The target is a C1q domain-containing protein from the zebra mussel, Dreissena polymorpha. Its binding site spans a patch of strands and the neighbouring loops, mixing aromatic, polar and charged side chains.

Target sequence: MANLDHTVEVLHVNQRIEFNNVMLNTGGGYSSSGLFIAPVSGTYLFAFSIHMNRYQQIFTQLMINGNPVNSAITESFSNYGDTQGTAVSIAYVNAGWHVWVEMFHDQQTRIEGSYGGSSFCGTLLA

The binder is an antibody Fv with a heavy chain (HC) and a light chain (LC).

Starting design: VH: EVQLVESGAEVKKPGSSVKVSCKASGGDFRYYEISWVRQAPGQGLEWMGRILPGMRHARYAQKFQGRVTITADESTSTAYMELSSLRSEDTAVYYCARSGSLRAGYALAYWGQGTTVTVSS VL: QSALTQPASVSGSLGQSVTISCTGTSSDIDDDNYVSWYQQHPGKAPNLMIYDSNRFPGVSNRFSGSKSGNTASLTISGLQAEDEADYYCSSYIGPSRYVFGGGTKLTVL

Predicted starting complex, target first:
Amino acid sequence: MANLDHTVEVLHVNQRIEFNNVMLNTGGGYSSSGLFIAPVSGTYLFAFSIHMNRYQQIFTQLMINGNPVNSAITESFSNYGDTQGTAVSIAYVNAGWHVWVEMFHDQQTRIEGSYGGSSFCGTLLA
Amino acid sequence: EVQLVESGAEVKKPGSSVKVSCKASGGDFRYYEISWVRQAPGQGLEWMGRILPGMRHARYAQKFQGRVTITADESTSTAYMELSSLRSEDTAVYYCARSGSLRAGYALAYWGQGTTVTVSS
Amino acid sequence: QSALTQPASVSGSLGQSVTISCTGTSSDIDDDNYVSWYQQHPGKAPNLMIYDSNRFPGVSNRFSGSKSGNTASLTISGLQAEDEADYYCSSYIGPSRYVFGGGTKLTVL
């Protein structure tokens, strides 16, 4: 499990989101650079959440071995609203495959890092 | 470089629909918003809505919600705007416009030459 | 839909400077939203001139934009005959809210 400990500005399309504050890393597959490398083959659950406020939007995708698997849309429609978009995925992942979250829009935006609202987690299912 | 080519002028009767096309070239069509903006004769610019083609994600101005549909076809790099229940007040030039990159992604950086739609009774 | 207020017209002499204002409410223009400026000559599509106080590539440095409080400003220095056009401000207020000002006709005397 990892989250952000500061606000991150996303500057270009396909930029990987670096959930840098590592809270749990059983098996050692995750790095603070935002990359998960699967230690064993199996069926995994992944979830990520993106927190935004104040006229921001971002389109994010979970990437497994270079392919998009699922997406979250996070949009704030006013200067008074915080919003959070979440995607949950179950997928078979081979050992050594890379898993990450990236932006899908060539638009400068920022992701809020306060209160742990932007996070990434994953687990091998039994 | 970036070019947007719109379909030709149209004359329509009240109550009918119109569908305008916008073929984009230059850059990756999936990653840039396409907006539709209209301008009635002698009037200002009016934003109608937009689409992000790679996600097929459209948003509409409240005034047009329920009457406008914006779509995109990635295989032809073409966006479409369809306006239904036409009235004489819908007589205007209809522009498509593409967002820029990064900070310019909140601006309409590249414009088509416009499609004249005339609604006459 | 004109949530942004612009003067209907402004004028200036060749070589002088003019400033066009664009005023909104705090929900239309503030520190967090993005204001842009467009130039439109008769019979032509608009052209992006300024986005978030930056010049779009290819735009003359005679054009500059600024924003303070709830007002954005376009300044054109060294006025030339070809600057005579309609000018629109816009504000990105959210995913479903992109608004234009009513437009300003610039006359070069």
């Amino acid at each position: 499990m990892a989250n952000l400990d500061h606000t991150v500005e996303v500057l270009h399309v396909n930029q990987r989101i670096e959930f840098n504050n590592v809270m749990l890393n059983t098996g050692g597959g995750y790095s603070s650079s935002g990359l998960f490398i699967a230690p064993v083959s199996g069926t995994y659950l992944f979830a990520f959440s993106i927190h935004m406020n104040r006229y921001q939007q971002i389109f994010t995708q979970l990437m497994i071995n270079g392919n998009p698997v699922n997406s979250a849309i996070t949009e704030s429609f006013s200067n008074y609203g915080d919003t959070q978009g979440t995607a949950v995925s179950i997928a078979y992942v081979n050992a050594g495959w890379h898993v990450w979250v990236e932006m899908f829009h060539d638009q400068q935006t920022r992701i809020e890092g306060s209160y742990g609202g932007s996070s990434f987690c994953g687990t091998l299912l039994a | 470089e970036v070019q947007l080519v719109e379909s030709g002028a149209e004359v329509k009767k009240p109550g009918s629909s119109v569908k305008v096309s916008c073929k984009a070239s230059g850059g990756d069509f999936r990653y840039y918003e396409i907006s539709w903006v209209r301008q009635a004769p002698g009037q200002g610019l009016e934003w109608m809505g937009r689409i992000l083609p790679g996600m097929r994600h459209a948003r509409y101005a409240q005034k047009f919600q329920g009457r406008v549909t914006i779509t995109a076809d990635e295989s032809t790099s073409t966006a479409y705007m369809e306006l239904s229940s036409l009235r004489s007040e819908d007589t205007a030039v209809y522009y498509c416009a593409r967002s820029g990159s990064l900070r310019a992604g909140y601006a309409l950086a590249y414009w088509g030459q416009g499609t004249t739609v005339t609604v006459s009774s | 839909q004109s949530a942004l207020t612009q003067p209907a017209s402004v004028s200036g002499s060749l070589g002088q400077s003019v400033t066009i204002s664009c005023t909104g409410t705090s929900s239309d223009i503030d520190d967090d939203n993005y204001v842009s400026w467009y130039q439109q000559h008769p019979g032509k599509a608009p052209n992006l001139m300024i986005y978030d106080s930056n010049r779009f590539p290819g735009v003359s440095n005679r054009f500059s934009g600024s924003k303070s409080g709830n007002t954005a400003s376009l300044t054109i220095s060294g006025l030339q005959a070809e600057d005579e056009a309609d000018y629109y401000c816009s504000s990105y207020i959210g995913p479903s809210r992109y608004v234009f000002g009513g437009g300003t006709k610039l006359t070069v005397l």

Numbering runs sequentially along each chain, not by an antibody scheme. Binder residues carry HC or LC, and unprefixed residues belong to the target. All structures and outcomes here come from computation, not from experiment. Each mutant is built on and compared with the baseline, the best design so far.

## Mutant 1

Q: HC Y32 lies against D106 and hydrogen-bonds to it, while HC R103 grazes Q108 and LC Y34 grazes Q56. Rank HC Y32F + HC R103Q + LC Y34F against the baseline: which is predicted to bind more strongly?

A: The baseline, by far. The mutant cannot be placed reliably on the target, so its contacts are unknown. Losing the hydroxyl that bonds to D106 may matter, but no mutation is tested alone.

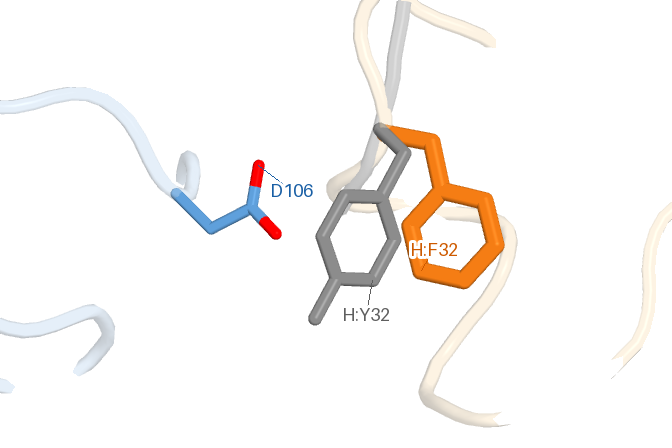
HC Y32F beside D106, with the old side chain in gray, the new one in orange and the target in blue. Here and below, any dashes link polar atoms that lie close in one sampled model; the discussion ignores those that don't recur across predictions.

## Mutant 2

Q: HC L102 rests its side chain on L11, and its backbone hydrogen-bonds to D106 and Q108. Is HC L102G predicted to be a poorer binder than the baseline?

A: No, a better one, and it becomes the baseline. The L11 contact goes, but the backbone bonds stay. HC Y106 gains a hydrogen bond to Q56 and LC D32 to N79, while HC S101 loses its bond to D106. Glycine may let the loop settle more comfortably.

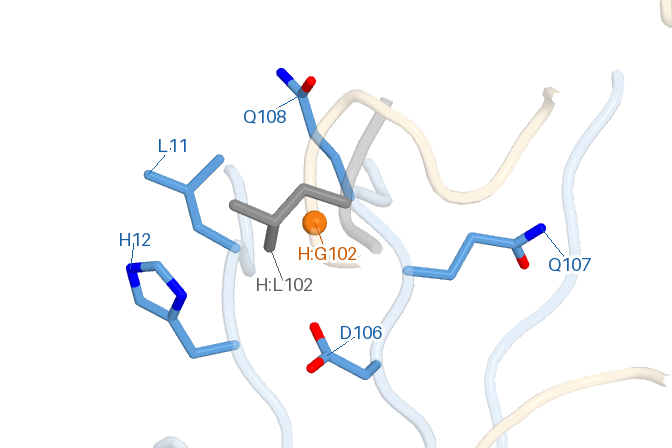
HC L102G with L11, D106 and Q108.

## Mutant 3

Q: HC Y31 contacts V13 and F104 and bonds backbone to backbone with D106. LC N33 only brushes Y55. Which word fits the predicted binding of HC Y31K + LC N33S: stronger or weaker?

A: Stronger, and both mutations carry forward. HC K31 keeps the F104 and D106 contacts and trades V13 for a hydrogen bond to N14. LC S33 remains marginal. Lysine plausibly suits this spot by offering a greasy stem and a polar tip, though the credit belongs to the pair.

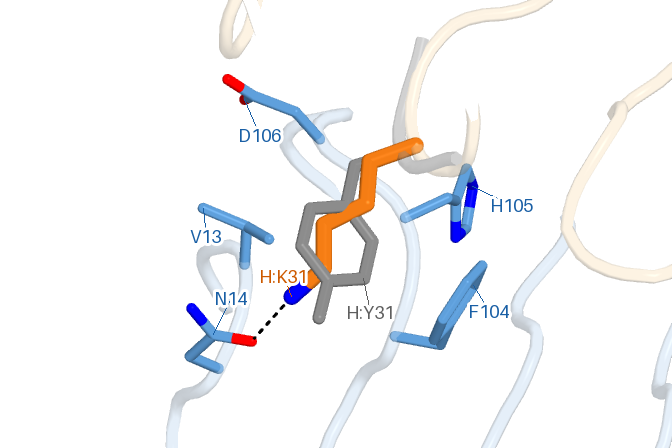
HC Y31K with V13, N14, F104 and D106.

## Mutant 4

Q: LC Y34 now hydrogen-bonds to Q56, and LC P95 sits against Q57, E75 and F77. Is predicted binding lower or higher after LC Y34H + LC P95Y?

A: Much lower. LC H34 only skims Y55 and Q56, and LC Y95 hardly meets E75 and F77. Histidine may be too short to keep the bond, and tyrosine may fit poorly where compact proline shapes the loop.

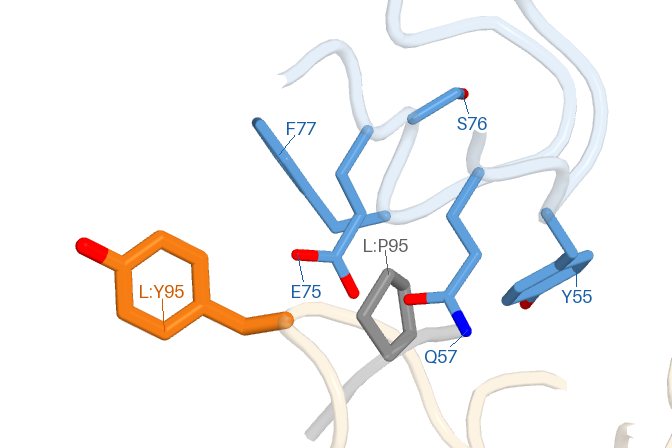
LC P95Y with Q57, E75 and F77.

## Mutant 5

Q: HC G102 holds D106 and Q108 through its backbone. Does HC G102N retain, exceed or fall short of the baseline's predicted binding?

A: It falls short. Asparagine keeps backbone bonds to both residues and adds a hydrogen bond to the backbone of L11, so its contacts do not explain the drop. Since leucine also trails glycine, a side chain here may strain the loop.

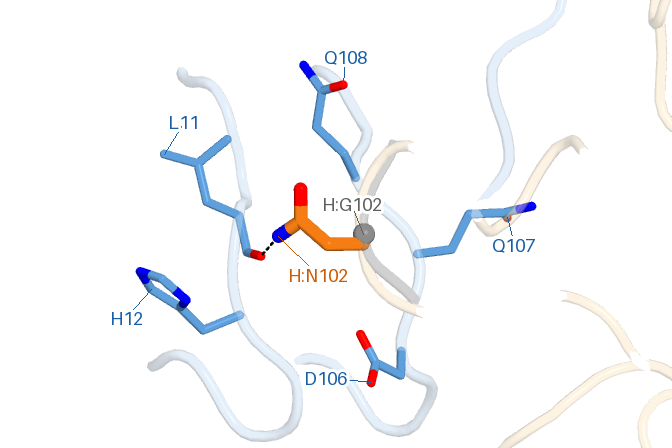
HC G102N with L11, D106 and Q108.

## Mutant 6

Q: The backbone of HC G105 hydrogen-bonds to Q107. Which is expected to bind more strongly, HC G105R or the baseline?

A: The baseline, by a wide margin. No trustworthy arrangement of the complex emerges. Arginine probably finds too little room, or the loop needs a backbone shape that glycine adopts more easily.

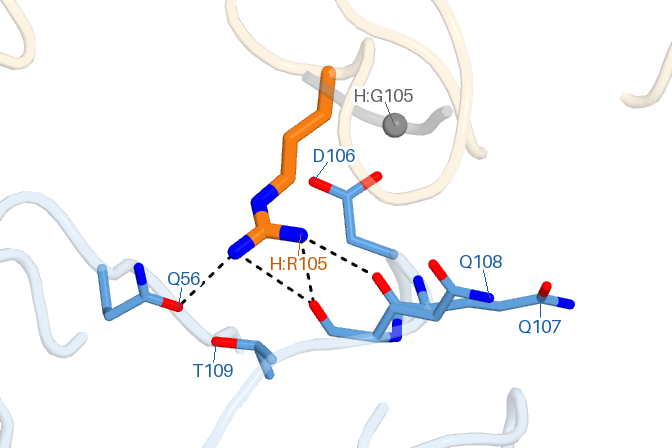
HC G105R with Q56, Q107 and Q108.

## Mutant 7

Q: HC S101 again hydrogen-bonds to D106 in this baseline. LC I93 leans on Y55, and LC P95 on Q57, E75 and F77. Is HC S101T + LC I93M + LC P95S modelled as a poorer binder?

A: Yes, a far poorer one. HC T101 touches D106 without the hydrogen bond, and LC M93 still meets Y55. LC S95 bonds to E75 but gives up proline's snug fit. Either loss could contribute, and the new bond apparently does not compensate.

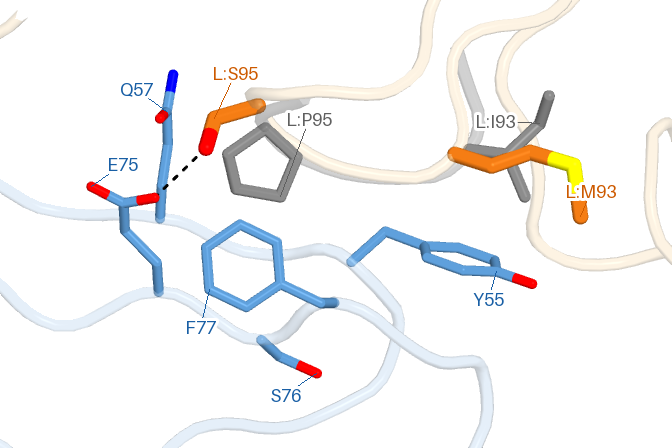
LC P95S + LC I93M with Y55, Q57, E75 and F77.

## Mutant 8

Q: HC H57 nestles against F59, I73 and E75, hydrogen-bonding to the last. Pick the word for the computed binding of HC H57F: stronger or weaker?

A: Much weaker. Phenylalanine keeps F59 and I73 but loses E75, and nearby HC R59 leaves F77. Histidine's smaller, polar ring likely suits this boundary between a hydrophobic patch and an acidic side chain.

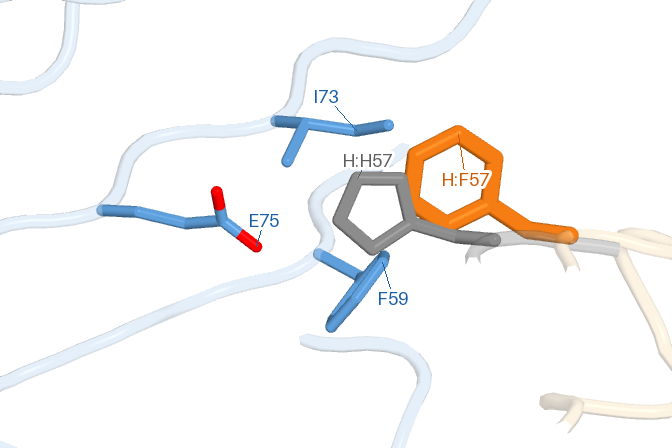
HC H57F with F59, I73 and E75.

## Mutant 9

Q: HC S101 bonds to D106, and LC S33 sits at the fringe of Y55. Is modelled binding lower or higher after HC S101Y + LC S33Y?

A: Far lower. LC Y33 lies on Y55 and hydrogen-bonds to it, but LC D30 loses its own bond to Y55, and HC Y101 scarcely contacts D106. Together with mutant 7, this suggests that small serine suits HC position 101, although neither mutant isolates it.

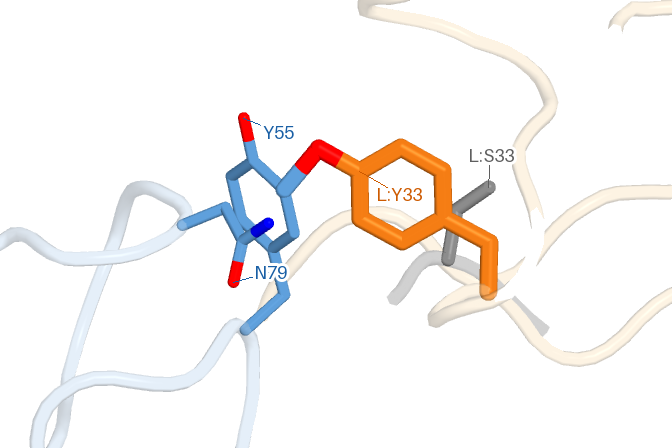
LC S33Y with Y55 and N79.

## Mutant 10

Q: HC L52 fits among the rings of F59, F104 and H105. Is HC L52Y expected to retain, exceed or fall short of baseline binding?

A: It falls far short. Tyrosine keeps F59 and H105 and hydrogen-bonds to Q107, but both it and HC K31 lose their close fit with F104. The larger side chain probably disrupts an aromatic cluster that leucine fills neatly.

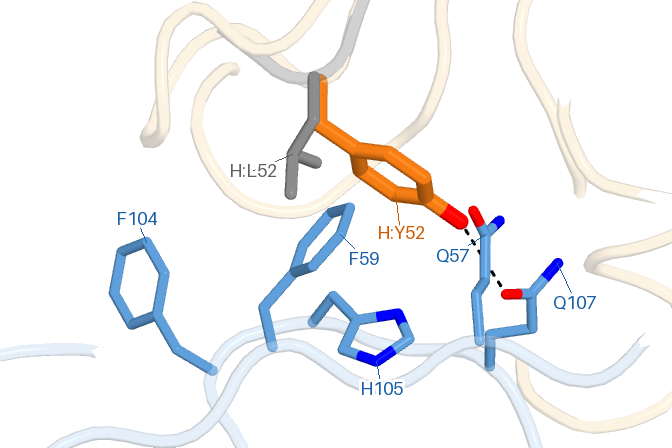
HC L52Y with F59, F104, H105 and Q107.

## Mutant 11

Q: HC S99 makes no lasting contact with the target. Rank HC S99D against the baseline: which has the stronger predicted binding?

A: The baseline. Aspartate makes no lasting contact either, yet HC R103 loses its hold on Q108 and LC D32 on N79. The effect seems indirect, perhaps because a new charge disturbs the base of the third HC binding loop.

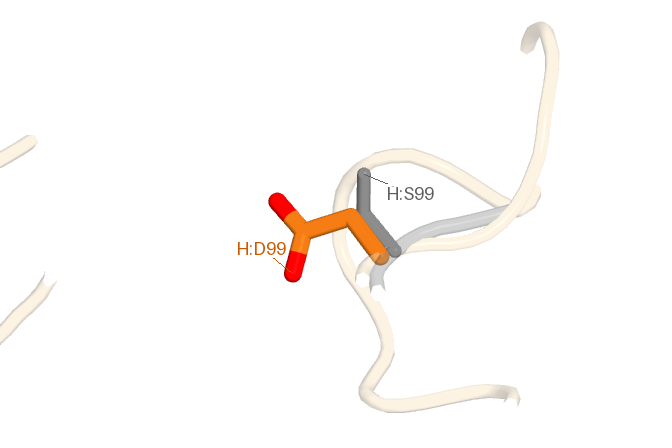
HC S99D, with no target residue near enough to draw.

## Mutant 12

Q: HC R59 forms a salt bridge with E75 and lies along F77, while LC S33 grazes Y55. Is HC R59S + LC S33F predicted to be a poorer binder than the baseline?

A: Yes, much poorer. HC S59 hardly reaches E75. LC F33 settles on Y55, but LC D30 loses its contacts there. The missing salt bridge is a likely cause, though aromatic residues at LC position 33 have now twice coincided with disruption of LC D30.

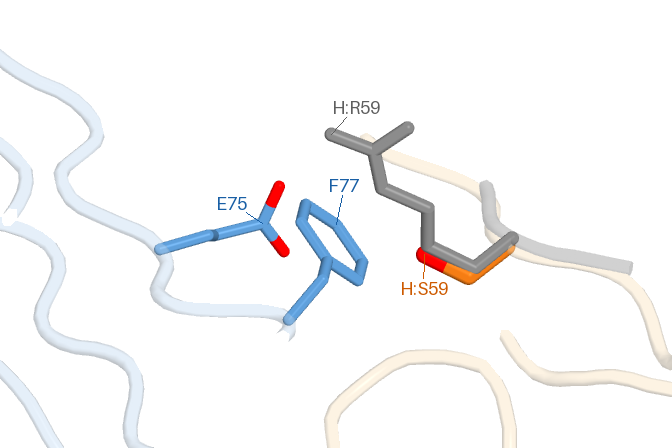
HC R59S with E75 and F77.

## Mutant 13

Q: HC Y32 touches and hydrogen-bonds to D106. LC D32 contacts R54, Y55 and N79, bonding to the last. Is computed binding lower or higher after HC Y32K + LC D32K?

A: Lower. HC K32 forms a salt bridge with D106, but LC K32 loses N79 and puts a positive charge near R54. That repulsion may outweigh the new bridge, or the tyrosine may simply be missed.

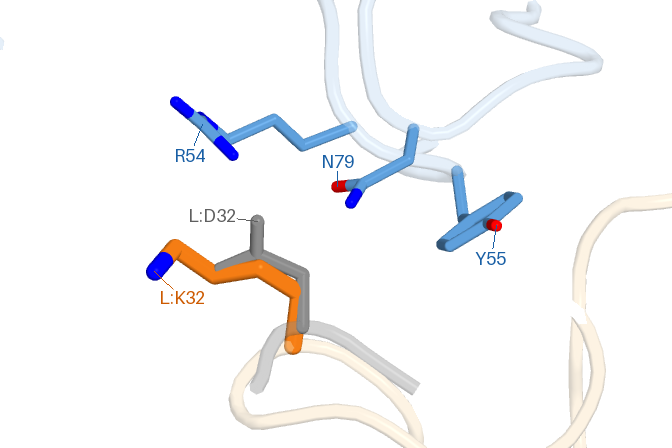
LC D32K with R54, Y55 and N79.

## Mutant 14

Q: HC R30 makes only glancing contact with F104. Which word fits the predicted binding of HC R30T: stronger or weaker?

A: Neither; it is about equal, and the baseline stays. Threonine also just skims F104, and no other contacts shift. This side chain appears to contribute little.

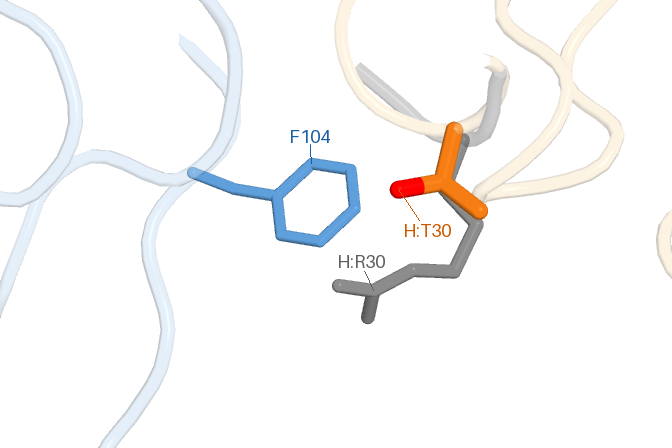
HC R30T with F104.

## Mutant 15

Q: HC R103 rests against Q108. Does HC R103L retain, exceed or fall short of the baseline's modelled binding?

A: It retains it, and the mutation is not carried forward. Leucine only brushes Q108, so neither the closer contact nor the positive charge seems essential.

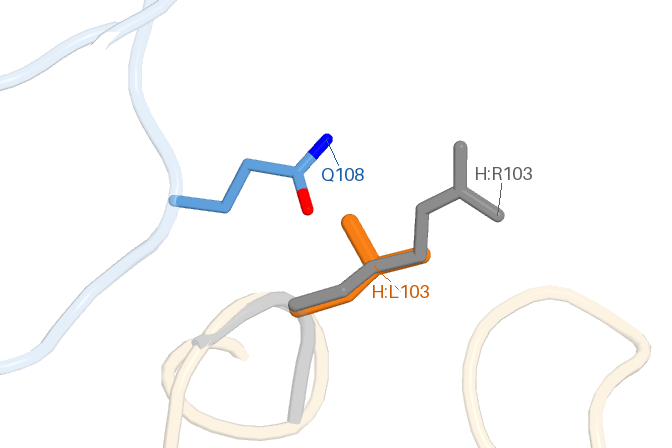
HC R103L with Q108.

## Mutant 16

Q: HC E33 hydrogen-bonds to Q57, LC I93 contacts Y55, and LC S96 contacts F77. Which is predicted to bind more strongly, HC E33F + LC I93V + LC S96T or the baseline?

A: The mutant, which becomes the baseline. HC F33 lies against Q57, F59 and H105, while LC V93 and LC T96 keep their predecessors' partners. LC Y92 picks up a hydrogen bond to Q57. Extending the aromatic cluster is a plausible reason, but the mutations are not separated. HC H57 loses its bond to E75 here too, so that loss alone may not explain mutant 8.

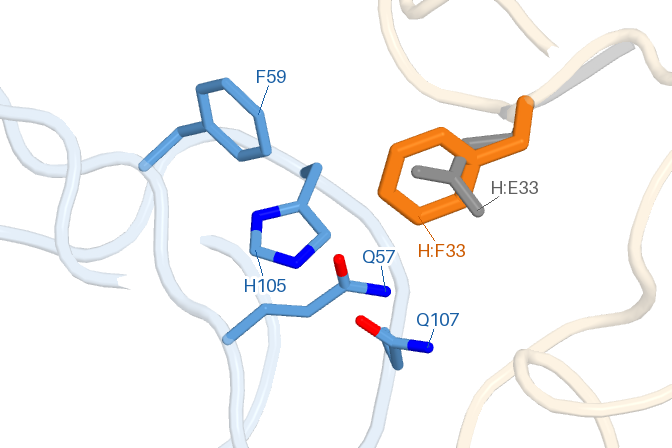
HC E33F with Q57, F59 and H105.

## What the target wants

Mutant 16 is the best design overall, predicted to bind far better than the start. It carries HC Y31K + HC E33F + HC L102G + LC N33S + LC I93V + LC S96T.

Final design: VH: EVQLVESGAEVKKPGSSVKVSCKASGGDFRKYFISWVRQAPGQGLEWMGRILPGMRHARYAQKFQGRVTITADESTSTAYMELSSLRSEDTAVYYCARSGSGRAGYALAYWGQGTTVTVSS VL: QSALTQPASVSGSLGQSVTISCTGTSSDIDDDSYVSWYQQHPGKAPNLMIYDSNRFPGVSNRFSGSKSGNTASLTISGLQAEDEADYYCSSYVGPTRYVFGGGTKLTVL

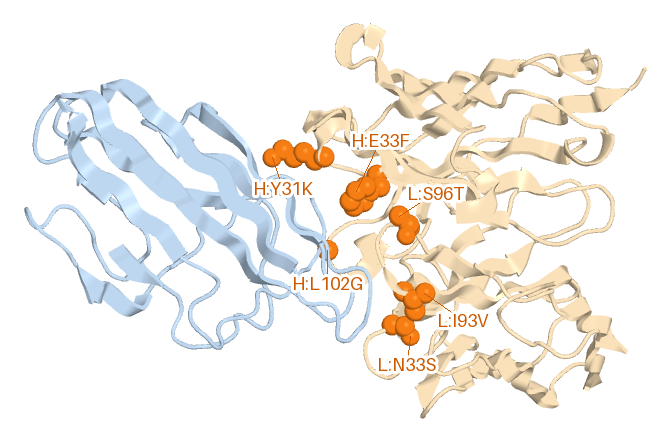
The whole final complex, with the target pale blue, the binder pale orange and side chains that differ from the start as orange spheres.

The predictions favor well-fitted hydrophobic side chains over F59, F104 and H105, supplied by HC F33, HC L52 and HC M55. At the edge of that patch, they favor histidine at HC position 57 and a positive partner for E75, as HC R50 and HC R59 provide.

Along D106 to Q108, they favor backbone hydrogen bonds from HC G102 and HC G105, supported by polar contacts from HC Y32, HC S101 and HC Y106, with HC K31 reaching N14. The preferred LC keeps LC D30 and LC D32 acidic near Y55 and R54, uses LC Y34 and LC Y92 to bond to Q56 and Q57, and sets compact LC P95 against F77. HC positions 30 and 103 tolerate the single replacements tried.

The predictions argue against side chains at the two glycines, tyrosine at HC position 52, phenylalanine at HC position 57 and an acid at HC position 99. Less certainly, because these mutations come in combinations, they disfavor a positive charge beside R54, removal of HC R59 or LC P95, and extra bulk at HC position 101 or LC position 33.